Designing a minibinder for a Serratia fonticola tail assembly chaperone

The target is a tail assembly chaperone from Serratia fonticola, or possibly one domain of it. Its binding site is mostly helical, with a loop and a short strand alongside, and mixes hydrophobic and charged side chains.

Target sequence: MSDTTEGDLEKLLSTREIEVGKEKLTIREYSLIDSLALYQVIDPFIEALAEVMKASEMPDVEQVRAVMAEHKERIPELIGRAIDRPAAWVAKLSAADSLILIDWWWVLNRAFFIGAATRKIRATQGNKEK

Starting binder, 93 residues: MPPPSKYRKTVKVGDHTLHLMADLDEGVFEFRVDDGKIYRAPLNIKRSDRVITLKQLQAQEAELKESDEYSEDDIREILLAIVMFLDRVLMRR

This is the structural model for those sequences.
């Protein structure tokens, strides 16, 4: 008989522990609550990602980094939500520490962003112009 | 022209060269760093999935750590390259 505990159900979302500088951080996959909290903030980033995906298949690393650079004011807030830290804390990290954090955050949460961009593309293609 | 069933890519990761191959017909993913060991894993090719799961990446991370040949930075960059390669391959099918 297999036994599924409530602890197993509470771990439906992936996490990743990393060390950045002397800090130990836990990066979370966005929950439903996170996605709702972020939906108004992420729209310009998702639109830019959707435009890249219309022109190419999947974004590569450099394309994602370019979109992040275009929306640099919003990135610390997005990352901060996943690690439970203020955006200002994220914005003060060294370049080397930022790269470690950004890479793992993207690995964990890229499906959320790609999915949102895909839905944006479908909505644009399905809408009738006025 | 039909899309190929086998995909290959070579990526620089720090001072290493990463060789990637995905075979959609056989459902296999392989990678090799420099002239090292070939790592092989099953490739989940469900039609609805466009990205690989974190669980699959964790298995590859464990194998790289077990080898004790790569820095944490190298392993992170290898895994990022793997996920971006496989997501692209799965999207094209």

The binder's second helix makes most of the starting contacts, meeting the target's helical surface around D103, W104 and R110 and its loop around M58. The first helix lies by target R16 and L108. All structures and binding changes here are computed rather than measured. Each design mutates the template, the best binder so far, and residues belong to the binder unless marked as the target's.

1. What does E77→K + R88→F do in the second helix? E77 has no steady partner, while R88 touches target M58 and hydrogen-bonds to its backbone. Result: predicted affinity increases greatly, and this becomes the template. F88 lies against target M58 and P59, and K9 takes over the backbone hydrogen bond. K77 makes no steady contact, so a ring suiting the hydrophobic loop is the likelier explanation, though neither mutation is tested alone.

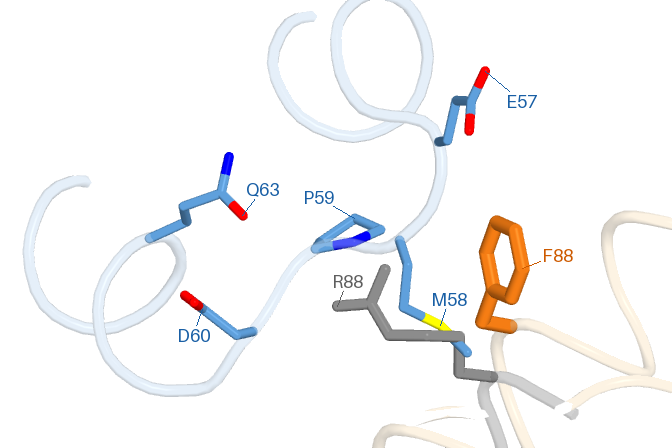
R88→F beside target E57, M58 and P59, with the old side chain gray, the new one orange and target residues blue. Only one of the repeated predictions is pictured each time, with dashes for its possible hydrogen bonds; the text counts only contacts that most of the models share.

2. How does R76→F + L79→K + L80→V fare? R76 touches target I100 and W104 and forms a salt bridge with target D103; L79 meets target W104, and L80 target V61, D103 and V107. Result: predicted binding is greatly reduced. The binder cannot be placed reliably, perhaps because a salt bridge and hydrophobic packing are disrupted together.

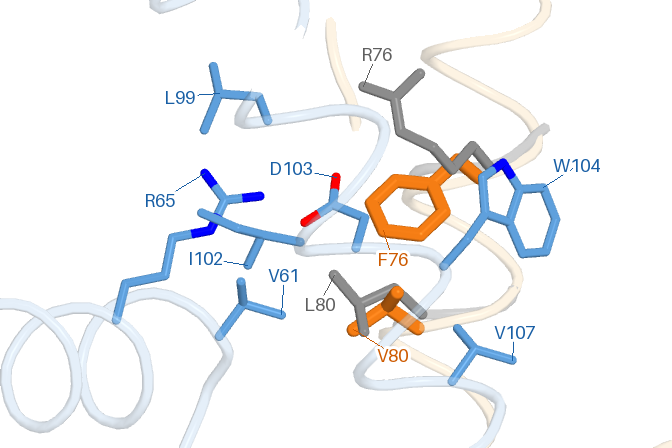
R76→F + L80→V, overlaid on the template's pose, near target V61, D103 and W104.

3. What follows from D87→I, where the aspartate pairs with target R110 and touches target I114? Result: the mutation is predicted to be strongly deleterious. Isoleucine reaches both residues but cannot form the salt bridge, and M84 loses target D60 and V61. The negative charge probably matters more here than added hydrophobic surface.

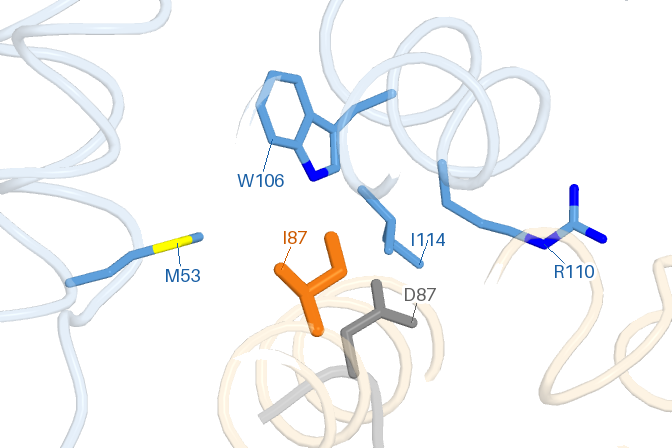
D87→I beside target W106, R110 and I114.

4. What about L80→K + F88→Y? L80 sits against target V61, D103 and V107, and F88 against target M58 and P59. Result: predicted affinity decreases sharply. No reliable bound arrangement emerges. Burying lysine's charge may be costly even near an aspartate, although the tyrosine could also contribute.

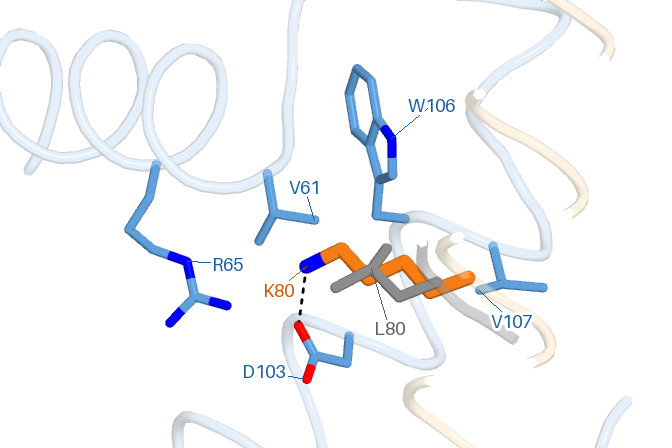
L80→K among target V61, R65, D103 and V107.

5. How does L80→F alone affect that patch of target V61, D103 and V107? Result: it is computed to be unfavorable. The ring touches target V61, D103 and W106, while M84 loses target D60 and V61, suggesting that extra bulk disturbs the next helical turn.

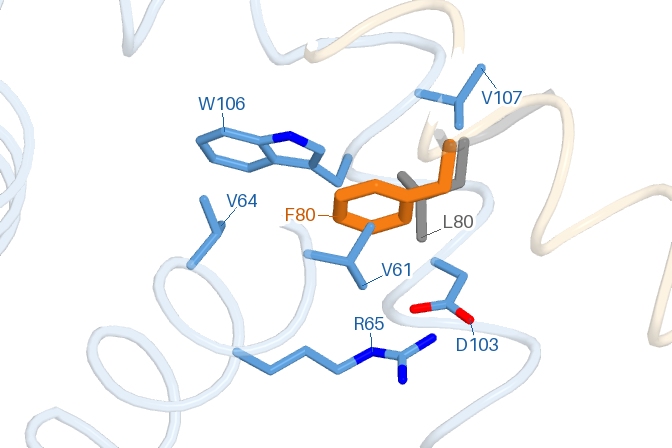
L80→F among target V61, D103 and W106.

6. What happens with M91→L, which touches target M53 from the end of the second helix? Result: predicted binding is improved, and the template gains L91. The leucine only grazes target M53, I114 and T118, so the contacts do not readily explain the gain.

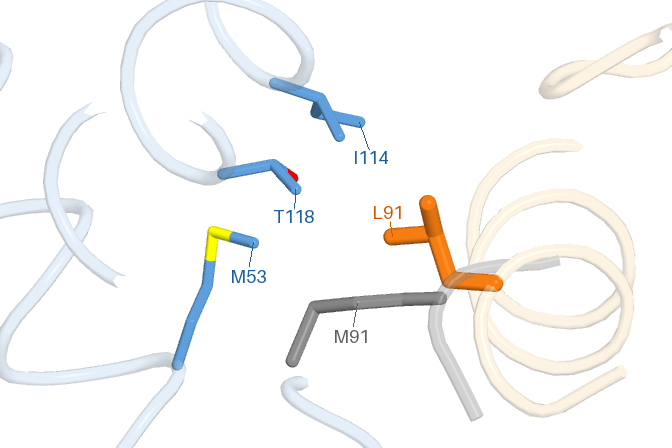
M91→L near target M53, I114 and T118.

7. What does L80→Y + L91→I + R92→Y bring? L80 now meets target V61, D103 and W106, L91 has only its glancing contacts, and R92 touches target E57. Result: the combination is predicted to destabilize the complex substantially. Y80 keeps the same neighbors, I91 meets target I114, and Y92 hydrogen-bonds to the backbone of target M53. M84 loses target D60, as with F80, so crowding at position 80 may contribute.

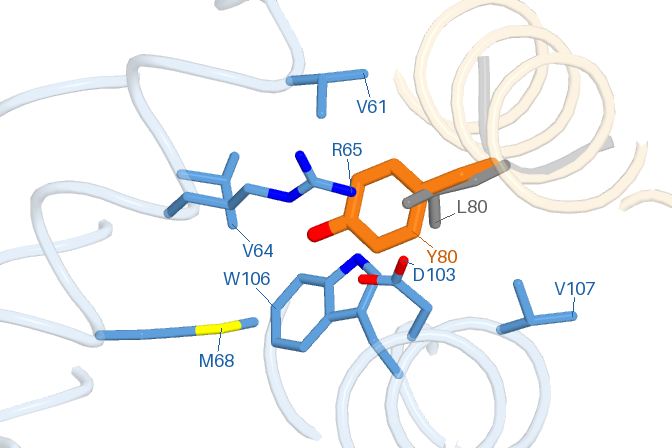
L80→Y among target V61, D103 and W106.

8. What is the effect of V83→G, where the valine rests against target R110? Result: predicted affinity decreases. A backbone hydrogen bond to that arginine replaces the packing. Glycine offers no side chain and tends to loosen helices, either of which could explain the loss.

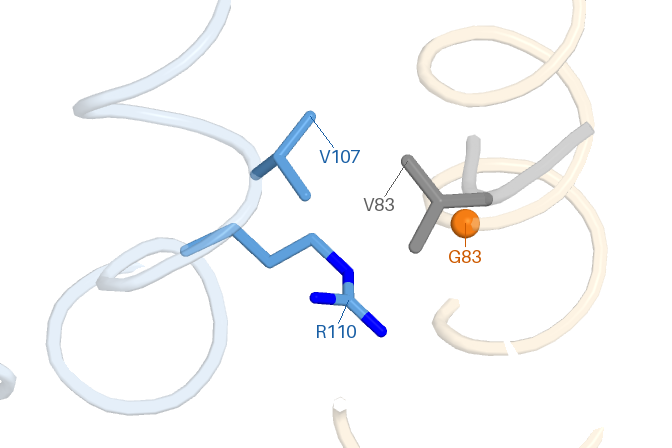
V83→G beside target V107 and R110.

9. How does I52→T + E61→Q + L80→M compare? Loop residue I52 has a backbone hydrogen bond to target R110, E61 a salt bridge with target R16, and L80 contacts with target V61, D103 and W106. Result: predicted binding is greatly reduced. T52 has no steady partner, Q61 keeps only a hydrogen bond to target R16, and M80 adds target V107. The lost charge pair is one plausible cause.

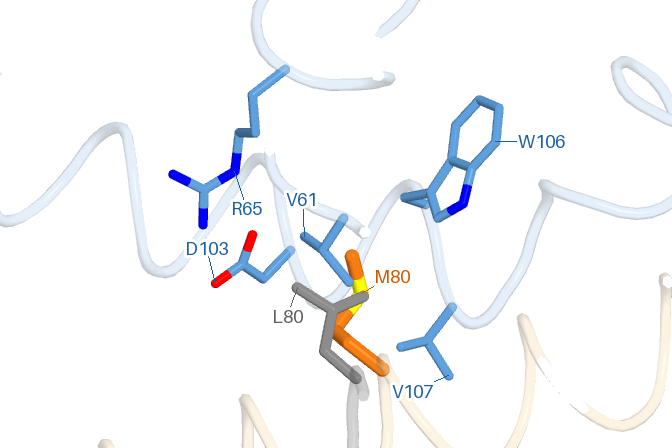
L80→M among target V61, D103, W106 and V107.

10. What does E63→A do at a first-helix position with no steady target contact? Result: it is predicted to be neutral, and the template keeps E63. Alanine has no partner either, consistent with a position outside the interface.

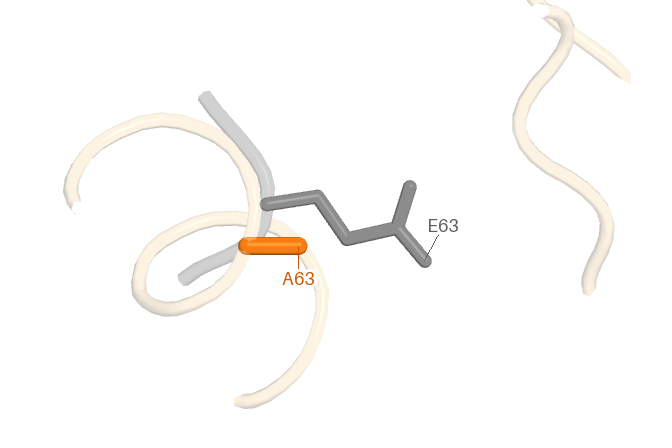
E63→A, with no target residue close enough to draw.

11. What comes of V83→M + F88→L + R92→L? V83 touches target R110, F88 spans target M53, M58, P59 and I114, and R92 meets target E57. Result: the set is computed to be highly unfavorable. M83 keeps its partner and L92 touches target E57 and M58, but L88 misses target M53 and I114. Reduced hydrophobic coverage may contribute, as may removing a positive charge beside a glutamate.

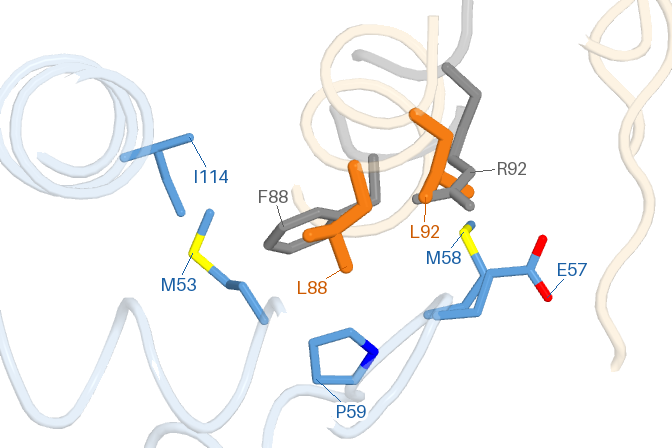
F88→L + R92→L near target M53, E57, M58 and I114.

12. What about R50→Q, in a loop close to the like charge of target R122? Result: predicted affinity decreases. Q50 has no steady partner, and R92 gains hydrogen bonds to the backbone of target M53 and S56. These contacts leave the loss unexplained.

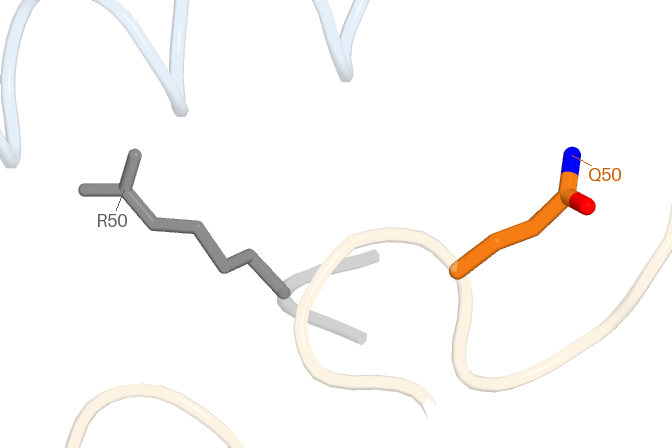
R50→Q, with the old binder overlaid on the new pose and no target residue near enough to draw.

13. How does K9→N fare in the first strand, where lysine hydrogen-bonds to the backbone of target M58? Result: it is predicted to be deleterious. The bond disappears, and F88 also loses target M58. Asparagine is probably too short to reach the loop.

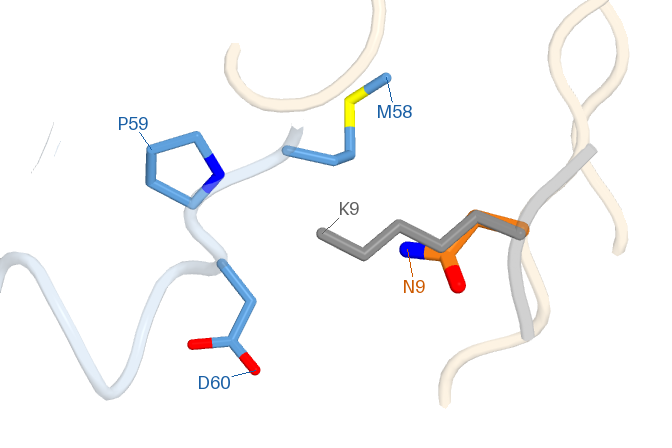
K9→N near target M58, P59 and D60.

14. What happens with L79→Y + F88→V + L91→R? L79 touches target W104, F88 covers target M53, M58, P59 and I114, and L91 skims target M53, I114 and T118. Result: predicted affinity decreases steeply. Y79 adds target V107 and R91 pairs with target E57, but V88 retains only target M58, the binder shifts, and K9 loses its hydrogen bond. The new contacts apparently cannot offset a poorer fit at the loop.

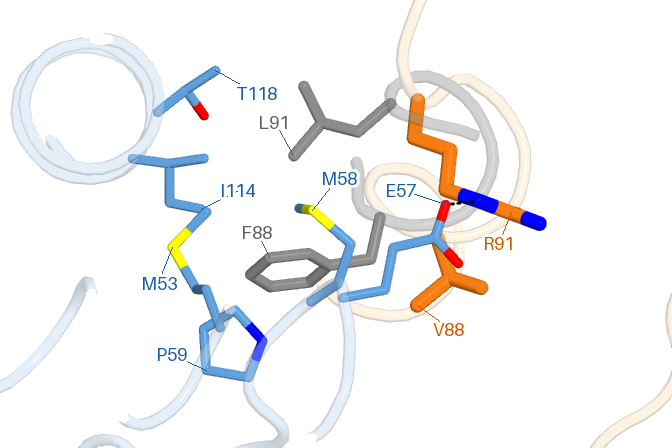
F88→V + L91→R near target M53, E57, M58 and I114.

15. What does L80→M + L91→S do? L80 contacts target V61, D103 and W106, while L91 brushes target M53, I114 and T118. Result: predicted binding is reduced. M80 again adds target V107, and S91 makes only faint contacts. Methionine's flexibility or serine's weaker preference for helices could be responsible.

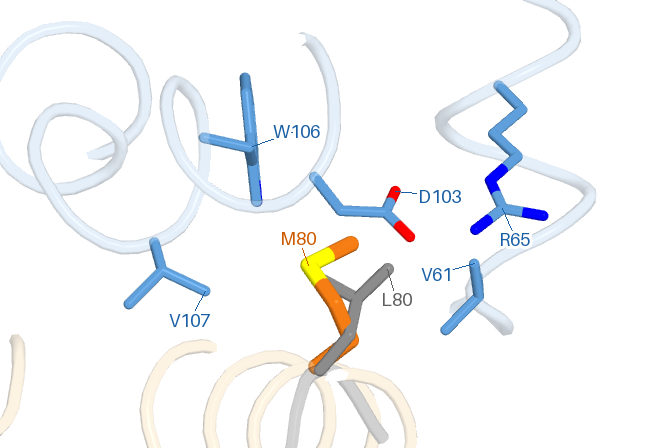
L80→M beside target V61, D103, W106 and V107.

16. How does R50→K + Q58→E + Q60→H compare? R50 lies near target R122, and neither first-helix glutamine has a steady partner. Result: the set is predicted to stabilize the complex and becomes the template. K50 forms a salt bridge with target E29, and E58 joins E61 in pairing with target R16; H60 makes no steady contact. Better charge matching is the likely reason, though no mutation is isolated.

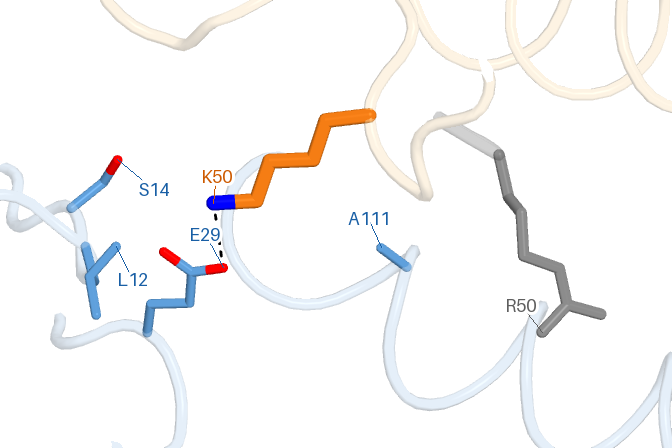
R50→K near target S14, E29 and A111, with the old binder overlaid on the new pose.

17. What follows from I52→H + L54→W? I52 now only grazes target R110, while L54, in the first helix, nestles against target S14 and L108. Result: the pair is predicted to be strongly deleterious. H52 has no steady partner, W54 meets target V107 instead, and E58 loses its salt bridge. Tryptophan may be too large for leucine's niche.

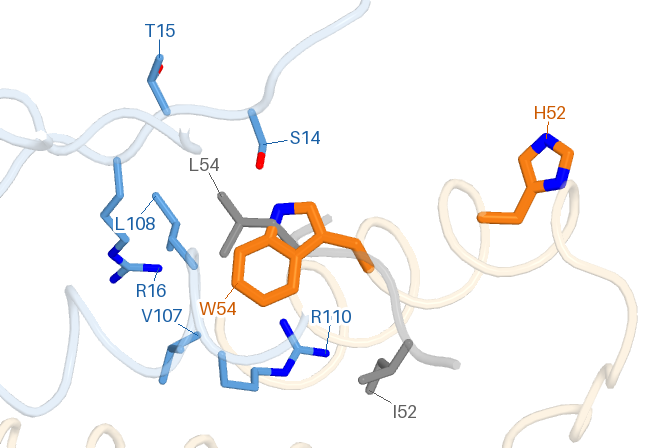
I52→H + L54→W near target S14, R16, V107, L108 and R110.

18. What does V83→G do in this template, where valine still touches target R110? Result: it is again computed to be unfavorable. Glycine makes only slight contact with the arginine, supporting the inference that a side chain is useful here.

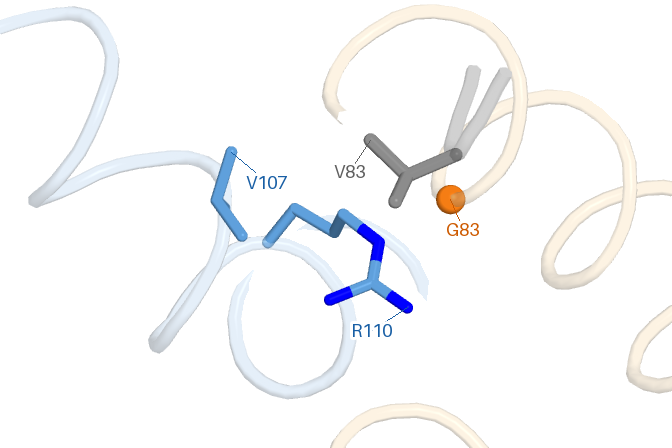
V83→G near target V107 and R110.

19. And V83→G + F88→M, with V83 against target R110 and F88 against target M53, M58, P59 and I114? Result: predicted binding is reduced. G83 makes a backbone hydrogen bond to target R110 and M88 keeps the ring's partners, while E58 loses its salt bridge. The glycine could account for the loss, leaving methionine's effect uncertain.

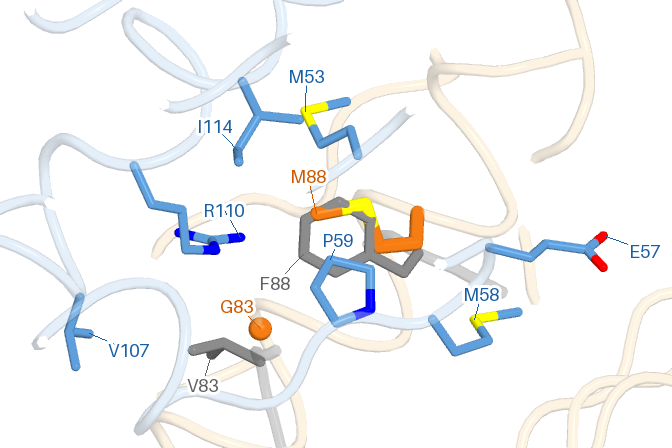
V83→G + F88→M near target M53, M58, P59, R110 and I114.

The best binder is design 16, with predicted affinity far above that of the start. It carries R50→K + Q58→E + Q60→H + E77→K + R88→F + M91→L.

Final sequence: MPPPSKYRKTVKVGDHTLHLMADLDEGVFEFRVDDGKIYRAPLNIKRSDKVITLKQLEAHEAELKESDEYSEDDIRKILLAIVMFLDFVLLRR

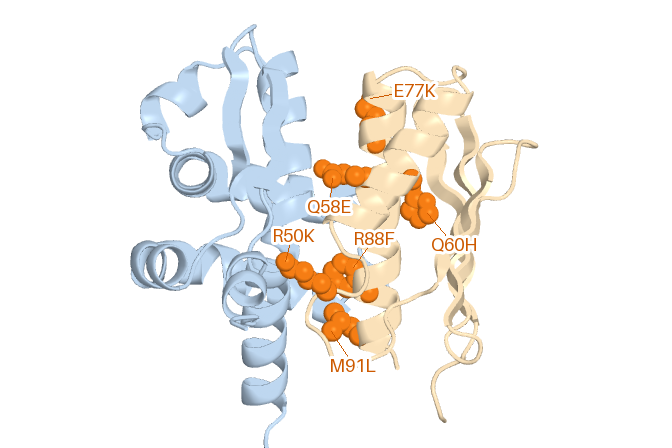
The final complex, with the target pale blue, the binder pale orange and side chains that differ from the start as orange spheres.

Against this target, the predictions favor a closely fitted hydrophobic face on the second helix: leucine at 80 against target V61 and W106, valine at 83 against target R110, and phenylalanine at 88 over target M53, M58, P59 and I114. L79 and M84 extend that face, and leucine is preferred to methionine at 91.

Around it, they favor complementary polar groups, most clearly D87 opposite target R110 and the long K9 reaching the backbone of target M58. The best design also pairs K50 with target E29, E58 and E61 with target R16, R76 with target D103, and R92 with target E57.

They disfavor glycine at 83, glutamine at 50, asparagine at 9, a hydrophobic replacement for D87 and an aromatic ring at 80. Other replacements at 80, smaller aliphatic residues at 88 and tryptophan at 54 also look best avoided, although that evidence comes only from combined mutations.